# Substitutions in a nanobody directed at a bacterial DUF7716 domain-containing protein

Target, a bacterial DUF7716 domain-containing protein (possibly a single domain of it): MNSANFKHKIYLIEDFIQLVKQKIERSEKYDPTFFYAIYTKEDSLFLGQKILISNTVSVSDDDSEIYPEDVIAHRFSYSCSDENIQDVIDLAIQQKPNATDGELVHALNHYLEKDNFLDLN

Starting nanobody, numbered sequentially along the chain: QVQLQESGGGLVQPGGSLRLSCAASGSISSNAIMGWYRQAPGKQREQVATILNEVLTNYADSVKGRFTISRDNAKNTVYLQMNSLKPEDTAVYYCNANQLSPDEEIEDSWGQGTQVTVSS

Predicted starting complex, target first:
Amino acid sequence: MNSANFKHKIYLIEDFIQLVKQKIERSEKYDPTFFYAIYTKEDSLFLGQKILISNTVSVSDDDSEIYPEDVIAHRFSYSCSDENIQDVIDLAIQQKPNATDGELVHALNHYLEKDNFLDLN
Amino acid sequence: QVQLQESGGGLVQPGGSLRLSCAASGSISSNAIMGWYRQAPGKQREQVATILNEVLTNYADSVKGRFTISRDNAKNTVYLQMNSLKPEDTAVYYCNANQLSPDEEIEDSWGQGTQVTVSS
Repeated sequence: MNSANFKHKIYLIEDFIQLVKQKIERSEKYDPTFFYAIYTKEDSLFLGQKILISNTVSVSDDDSEIYPEDVIAHRFSYSCSDENIQDVIDLAIQQKPNATDGELVHALNHYLEKDNFLDLN
Repeated sequence: QVQLQESGGGLVQPGGSLRLSCAASGSISSNAIMGWYRQAPGKQREQVATILNEVLTNYADSVKGRFTISRDNAKNTVYLQMNSLKPEDTAVYYCNANQLSPDEEIEDSWGQGTQVTVSS
């Protein structure tokens, strides 16, 4: 049974990164129930940070952004997309299979700030 | 320390109904994200339904239209009404509560589970 069992939960960022490394938070085939975004209470990412994993931000007919209700209720803010963390982590692990969680968070911050990928080598 | 106890499981025929209950003991926030998960033999645990603030619900596609999650904050209890049950709904059903404590620590609490068996 194909189910998105990781959303609507608060994680430590490093614990969620373990899910991303194992690719268990995504589907090999197209399945919108696996689409998610990362929400934080801080402007940058760091180890030990609490993050909320929830649905993507929607855009209404009048171009207003619609945030998931759990995000609003817990007062989190948008940080990055599922594709952002997936692409960064996949590339980082390909470059350095034993990259630490600190290196992975650094790579993700670099990508979000510079709009390109960090070279861990 | 939050403890969760499920009840209401059992044996039911296909097309039947069951209502699961999960009673929470201890301090639990009205903003806790509560949910039901299930694990069938030989499969990974999967999210069935979540609820926030008695109103904000989310369901697995496989149960939409058949299952209803609800929450009574006054009783510290969450429910799962399961209708039109199918053999593939056979699993151990677990209650979960996920919240930030006042000290901003993550509290992720699980019940011990209740068996649901759908068999002709």

All structures and effects on binding described here come from computation, and none has been measured experimentally.

## 1. N98L+E104D

The likely effect of N98L+E104D is weaker binding than that of the starting design, which serves as the first baseline. Both substitutions lie in the binder's CDR3, where leucine replaces the polar amide of Asn98 and aspartate shortens the acidic side chain of Glu104. Neither design can be placed reliably on the target, so contacts cannot explain the loss, and the pair is set aside.

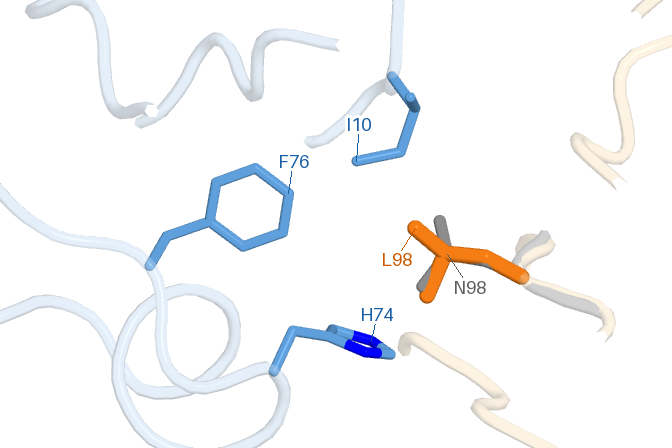
Close-up of N98L with target Ile10, His74 and Phe76, the earlier binder superposed on the new pose; in all close-ups the old side chain is gray, the new one orange and the target's residues blue. The close-ups each come from a single predicted structure, whose polar contacts are dashed; the text goes by what most predictions agree on, which may be fewer bonds.

## 2. N31L

The modeled complex suggests that N31L loosens binding relative to the baseline. The substitution exchanges a small hydrogen-bonding side chain in CDR1 for a hydrophobic one. The binder's position remains uncertain, leaving no dependable contacts to interpret, and Asn31 stays.

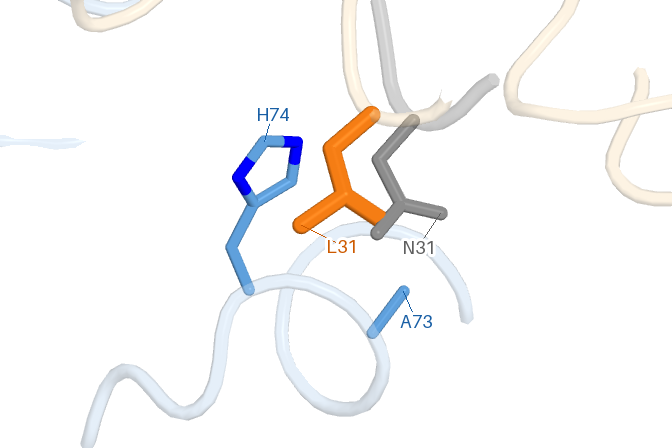
Close-up of N31L with target Ala73 and His74.

## 3. E104V+I106W

With E104V+I106W, the binder is expected to hold the target more loosely. Together these substitutions remove a negative charge from CDR3 and add a large aromatic ring. The extra hydrophobic surface yields no well-defined complex, and the loss cannot be assigned to either position. The baseline is unchanged.

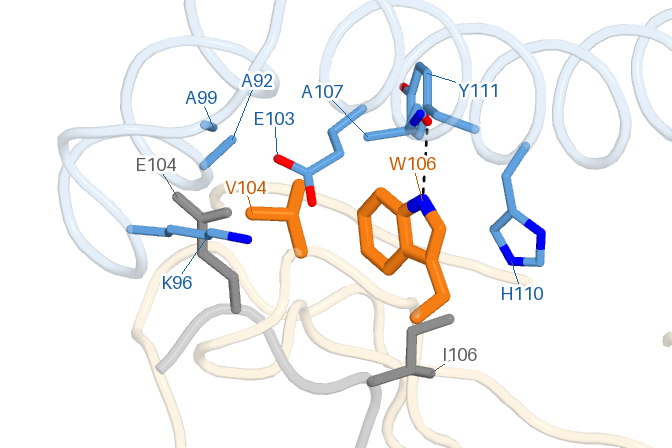
Close-up of E104V+I106W, the earlier binder superposed on the new pose, with target residues including Lys96, Glu103, His110 and Tyr111.

## 4. D108E

The D108E variant shows reduced predicted binding. Glutamate preserves the charge at this CDR3 position but carries it one methylene group farther from the backbone. With no trustworthy arrangement for either complex, the reason that this conservative substitution fares worse is unclear. Asp108 is retained.

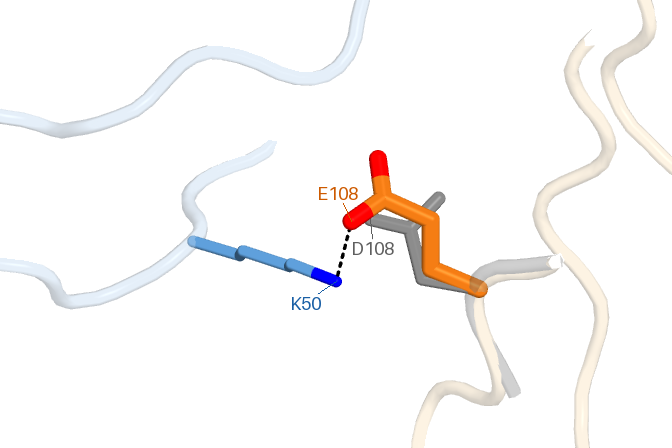
Close-up of D108E with target Lys50, the earlier binder superposed on the new pose.

## 5. L52E

Predicted binding deteriorates after L52E. The substitution puts a carboxylate in place of the hydrophobic side chain of the binder's Leu52, in CDR2. A charged group is generally costly to bury without a partner, but the docking is too uncertain to show whether that happens here. The starting design remains the baseline.

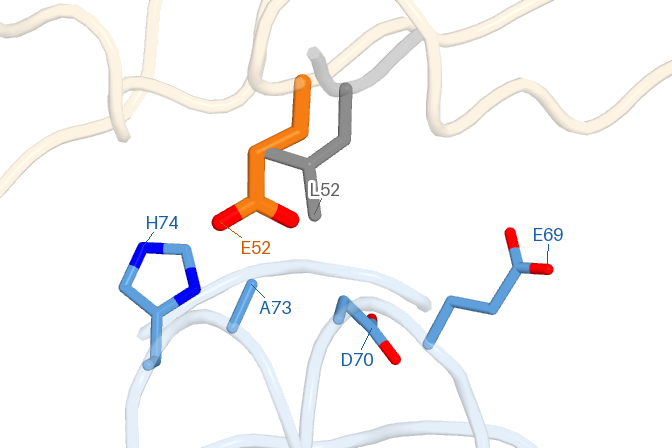
Close-up of L52E with target Glu69, Asp70, Ala73 and His74.

## 6. N31E+L100V

For N31E+L100V, the calculation gives a gain in affinity. The binder also adopts a credible position on the target for the first time. In CDR1, Glu31 forms a salt bridge with Arg75, a target loop residue. In CDR3, Val100 rests against Ile10 and Lys50, both in target strands.

Each contact makes chemical sense: a carboxylate complements arginine, and a compact hydrophobic side chain suits isoleucine and the aliphatic stem of lysine. Because the substitutions arrive together, neither can be credited alone. Both enter the new baseline.

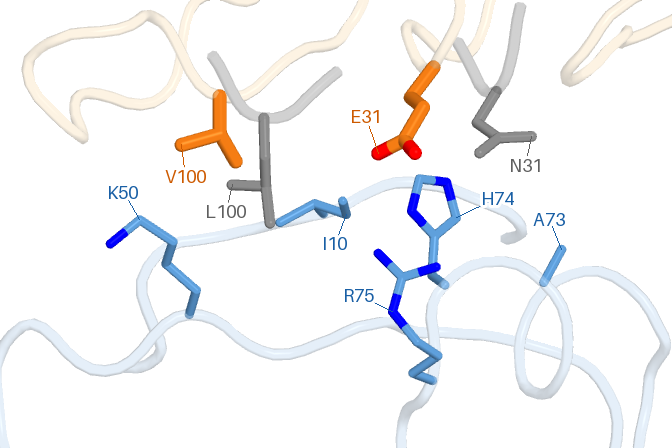
Close-up of N31E+L100V with target Ile10, Lys50, Ala73, His74 and Arg75.

## 7. I106L

I106L is likely to strengthen binding. In the baseline, Ile106 of CDR3 lies along the target strand containing Ile10, Tyr11 and Leu12, and also reaches Lys50. Leucine keeps the contacts with that strand and gives up Lys50. Elsewhere, Asn58 in the binder's CDR2 gains a hydrogen bond to target His8.

The two isomers differ in where they branch, so the gain plausibly reflects shape. Moving the branch away from the backbone may let the binder settle more comfortably along the strand. Leu106 is carried forward.

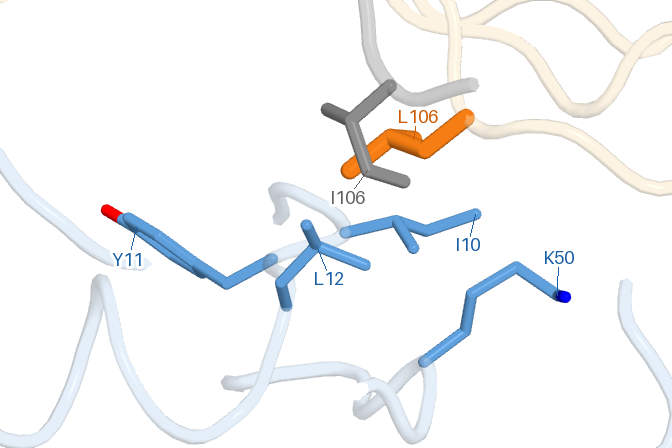
Close-up of I106L with target Ile10, Tyr11, Leu12 and Lys50.

## 8. L106F

Modeling suggests that L106F loosens binding substantially compared with the baseline. Phenylalanine meets the same target residues as leucine, namely Ile10, Tyr11 and Leu12, so the identity of its neighbors does not explain the drop. One inference is that a broad, rigid ring fits this surface less well than an aliphatic chain. The tryptophan variant of round 3 is consistent with that reading, although it carries a second substitution. Leu106 stays.

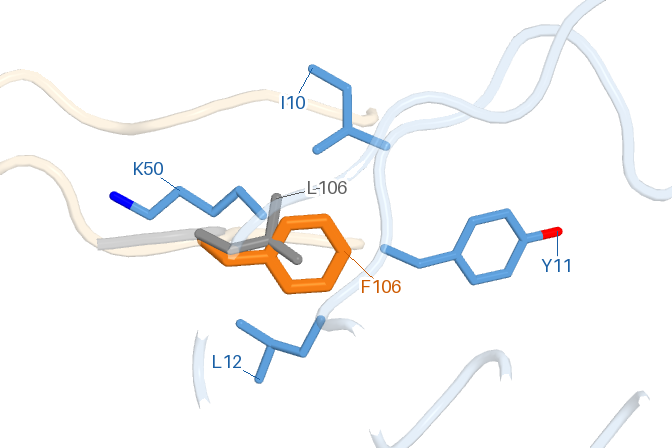
Close-up of L106F with target Ile10, Tyr11, Leu12 and Lys50.

## 9. E31G+V100L

Given E31G+V100L, the binder is predicted to bind more loosely. In the current baseline model, Glu31 hydrogen-bonds through its backbone to target His74, and the earlier salt bridge to Arg75 is no longer evident. Glycine preserves that backbone bond. Leucine, the original residue at binder position 100, touches target Ile10 and Lys50 just as valine does.

The contacts therefore leave the loss unexplained. Greater flexibility in CDR1, removal of its negative charge or a poorer fit of leucine could each contribute. The baseline keeps Glu31 and Val100.

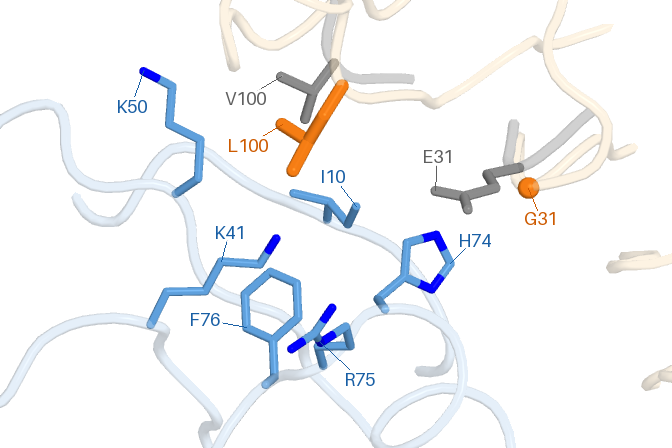
Close-up of E31G+V100L with target residues including Ile10, Lys50, His74 and Arg75.

## 10. I33Y+N96D

The I33Y+N96D variant displays greatly reduced binding in the model. Ile33 of CDR1 sits against target Ile10 and His74, spanning a strand and a helix. Tyrosine keeps these neighbors, extends to the target's His8, Lys9, Leu52 and Asp70, and hydrogen-bonds to Asp70. At CDR3 position 96, asparagine and aspartate alike only graze target Lys9. Meanwhile, the hydrogen bond from binder Asn58 to target His8 disappears.

A wider set of contacts need not mean a better interface. The tyrosine may crowd the site and displace CDR2, or the new carboxylate may be poorly accommodated. This round cannot separate the two, and neither substitution is kept.

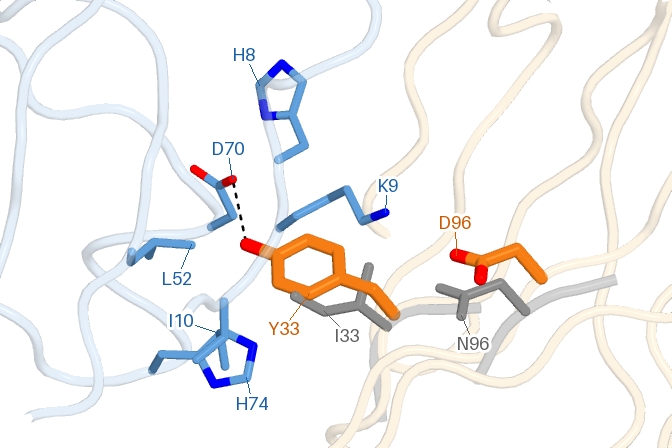
Close-up of I33Y+N96D with target His8, Lys9, Ile10, Leu52, Asp70 and His74.

## 11. E104G

Computed binding worsens after E104G. Glu104 of CDR3 hydrogen-bonds to target Lys50 through its backbone, and glycine makes the same bond. Any benefit of glutamate thus appears to be indirect, perhaps through restraint of the loop or a general attraction to the nearby lysine. The aspartate and valine variants also fare worse, but their accompanying substitutions prevent a firmer conclusion. Glu104 remains.

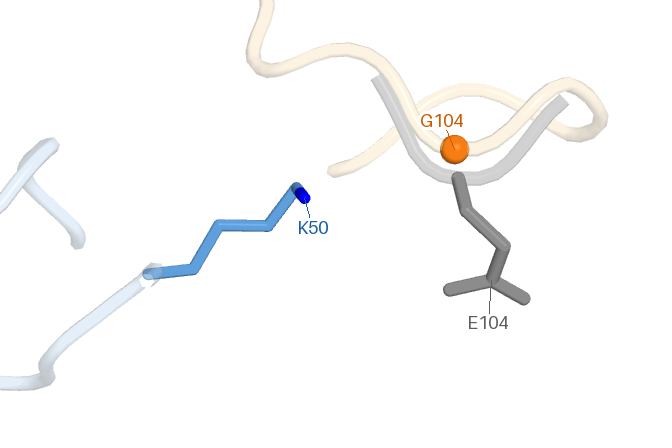
Close-up of E104G with target Lys50.

## 12. L56I

Evaluated against the target, L56I brings a predicted gain in affinity. This CDR2 residue leans on Glu69, in a target helix, both before and after the substitution, so no new partner accounts for the improvement. Isoleucine branches next to the backbone and may steady the loop or fit more closely against the aliphatic part of the glutamate. Ile56 joins the baseline.

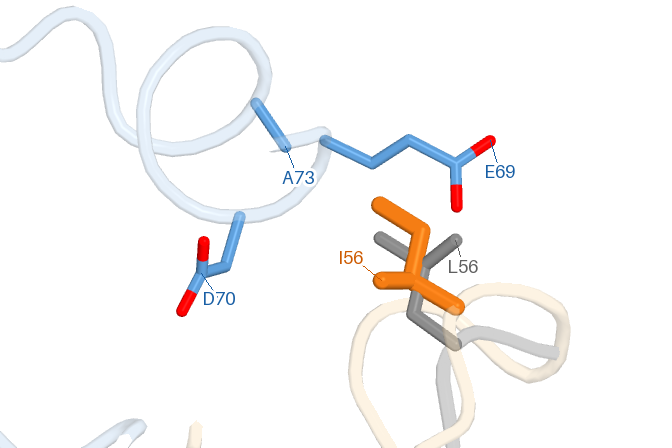
Close-up of L56I with target Glu69, Asp70 and Ala73.

## 13. N58Q

The expected effect of N58Q is binding that is neither appreciably stronger nor weaker. Asn58 of CDR2 both touches target His8 and hydrogen-bonds to it, whereas the longer glutamine keeps the contact without the bond. That bond may therefore be worth little by itself, or glutamine may compensate through packing. This also cautions against using it alone to explain rounds 7 and 10. The baseline retains Asn58.

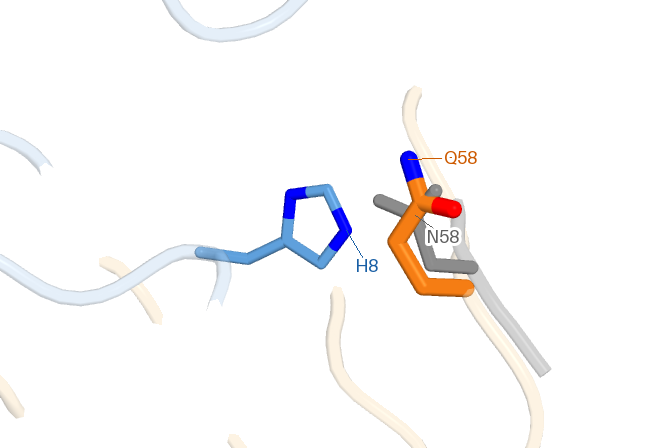
Close-up of N58Q with target His8.

## 14. V100S

According to the model, V100S greatly loosens binding relative to the baseline. Val100 of CDR3 covers target Ile10 and Lys50, but with serine the binder can no longer be positioned with confidence. A small, polar side chain presumably cannot supply the hydrophobic contact needed here. Leucine, which is also nonpolar, preserves that contact in round 9. Val100 is kept.

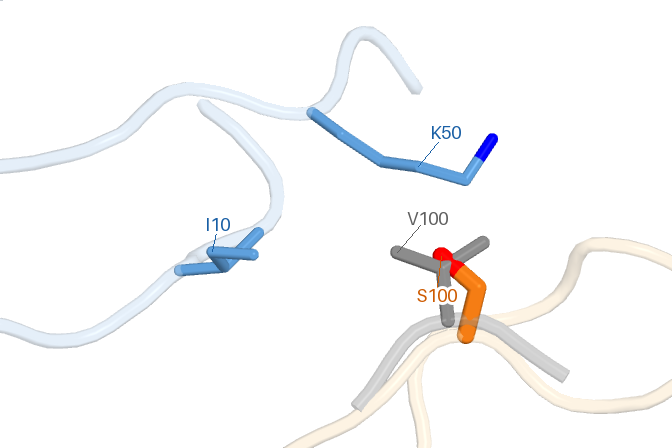
Close-up of V100S with target Ile10 and Lys50, the variant superposed on the earlier design's pose.

## 15. D108Y

Once D108Y is introduced, the binder is predicted to hold the target far more loosely. Asp108 of CDR3 forms a salt bridge with target Lys9. Tyrosine replaces the charge with a bulky ring, and the complex loses its well-defined arrangement, which suggests that the ion pair helps to anchor the loop. Charge may not be the whole requirement, since glutamate also fares worse in round 4, albeit in a design with an uncertain pose. Asp108 stays.

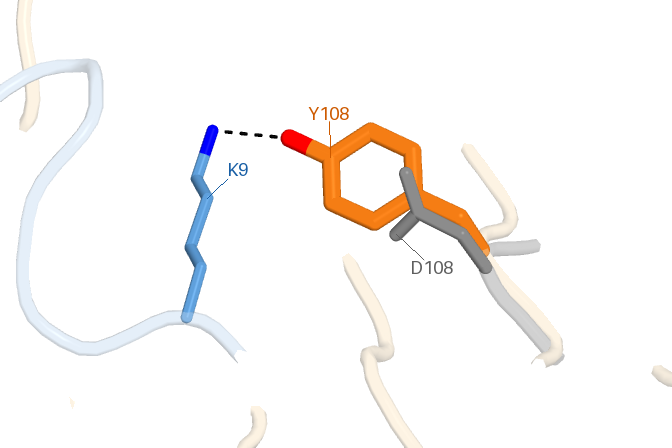
Close-up of D108Y with target Lys9.

## The resulting design and the preferences of the target

The best design is the baseline established in round 12, which carries N31E+L56I+L100V+I106L. Its predicted binding is far better than that of the starting nanobody, although confidence in the modeled interface is only moderate.

Final sequence: QVQLQESGGGLVQPGGSLRLSCAASGSISSEAIMGWYRQAPGKQREQVATILNEVITNYADSVKGRFTISRDNAKNTVYLQMNSLKPEDTAVYYCNANQVSPDEELEDSWGQGTQVTVSS

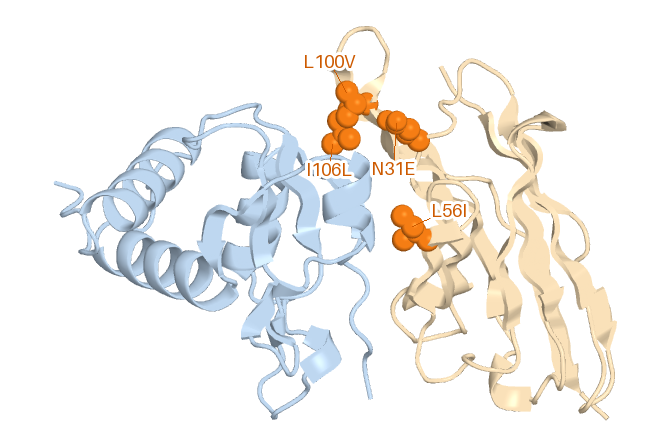
The whole final complex, with the target in pale blue, the binder in pale orange and the side chains that differ from the start as orange spheres.

The modeled interface centers on the target strand running from His8 to Leu12, together with Lys50. Here the predictions favor aliphatic side chains of moderate size in CDR3, with valine at position 100 and leucine at 106, and a short acidic residue at 108 to pair with target Lys9. Binder Asn98 lies against target Lys9 and Ile10 and hydrogen-bonds to the Ile10 backbone. Glutamate is preferred to glycine at binder position 104, while either asparagine or glutamine serves at 58, opposite target His8.

The target helix bearing Glu69, Asp70 and His74 provides a second surface, met by the binder's Ile33, Leu52 and Ile56, with isoleucine favored over leucine at 56. Binder Glu31 makes a backbone bond to His74, though the value of its side chain is never isolated. The framework also contributes, with Arg45 and Gln47 engaging the target loop at Asn5 and Lys7, but neither position is varied.

The predictions argue most strongly against phenylalanine at binder position 106, serine at 100, tyrosine at 108 and the combination I33Y+N96D. More tentatively, they disfavor an acidic residue at binder position 52. Overall, they favor closely fitting aliphatic side chains and a well-placed negative charge over added aromatic bulk.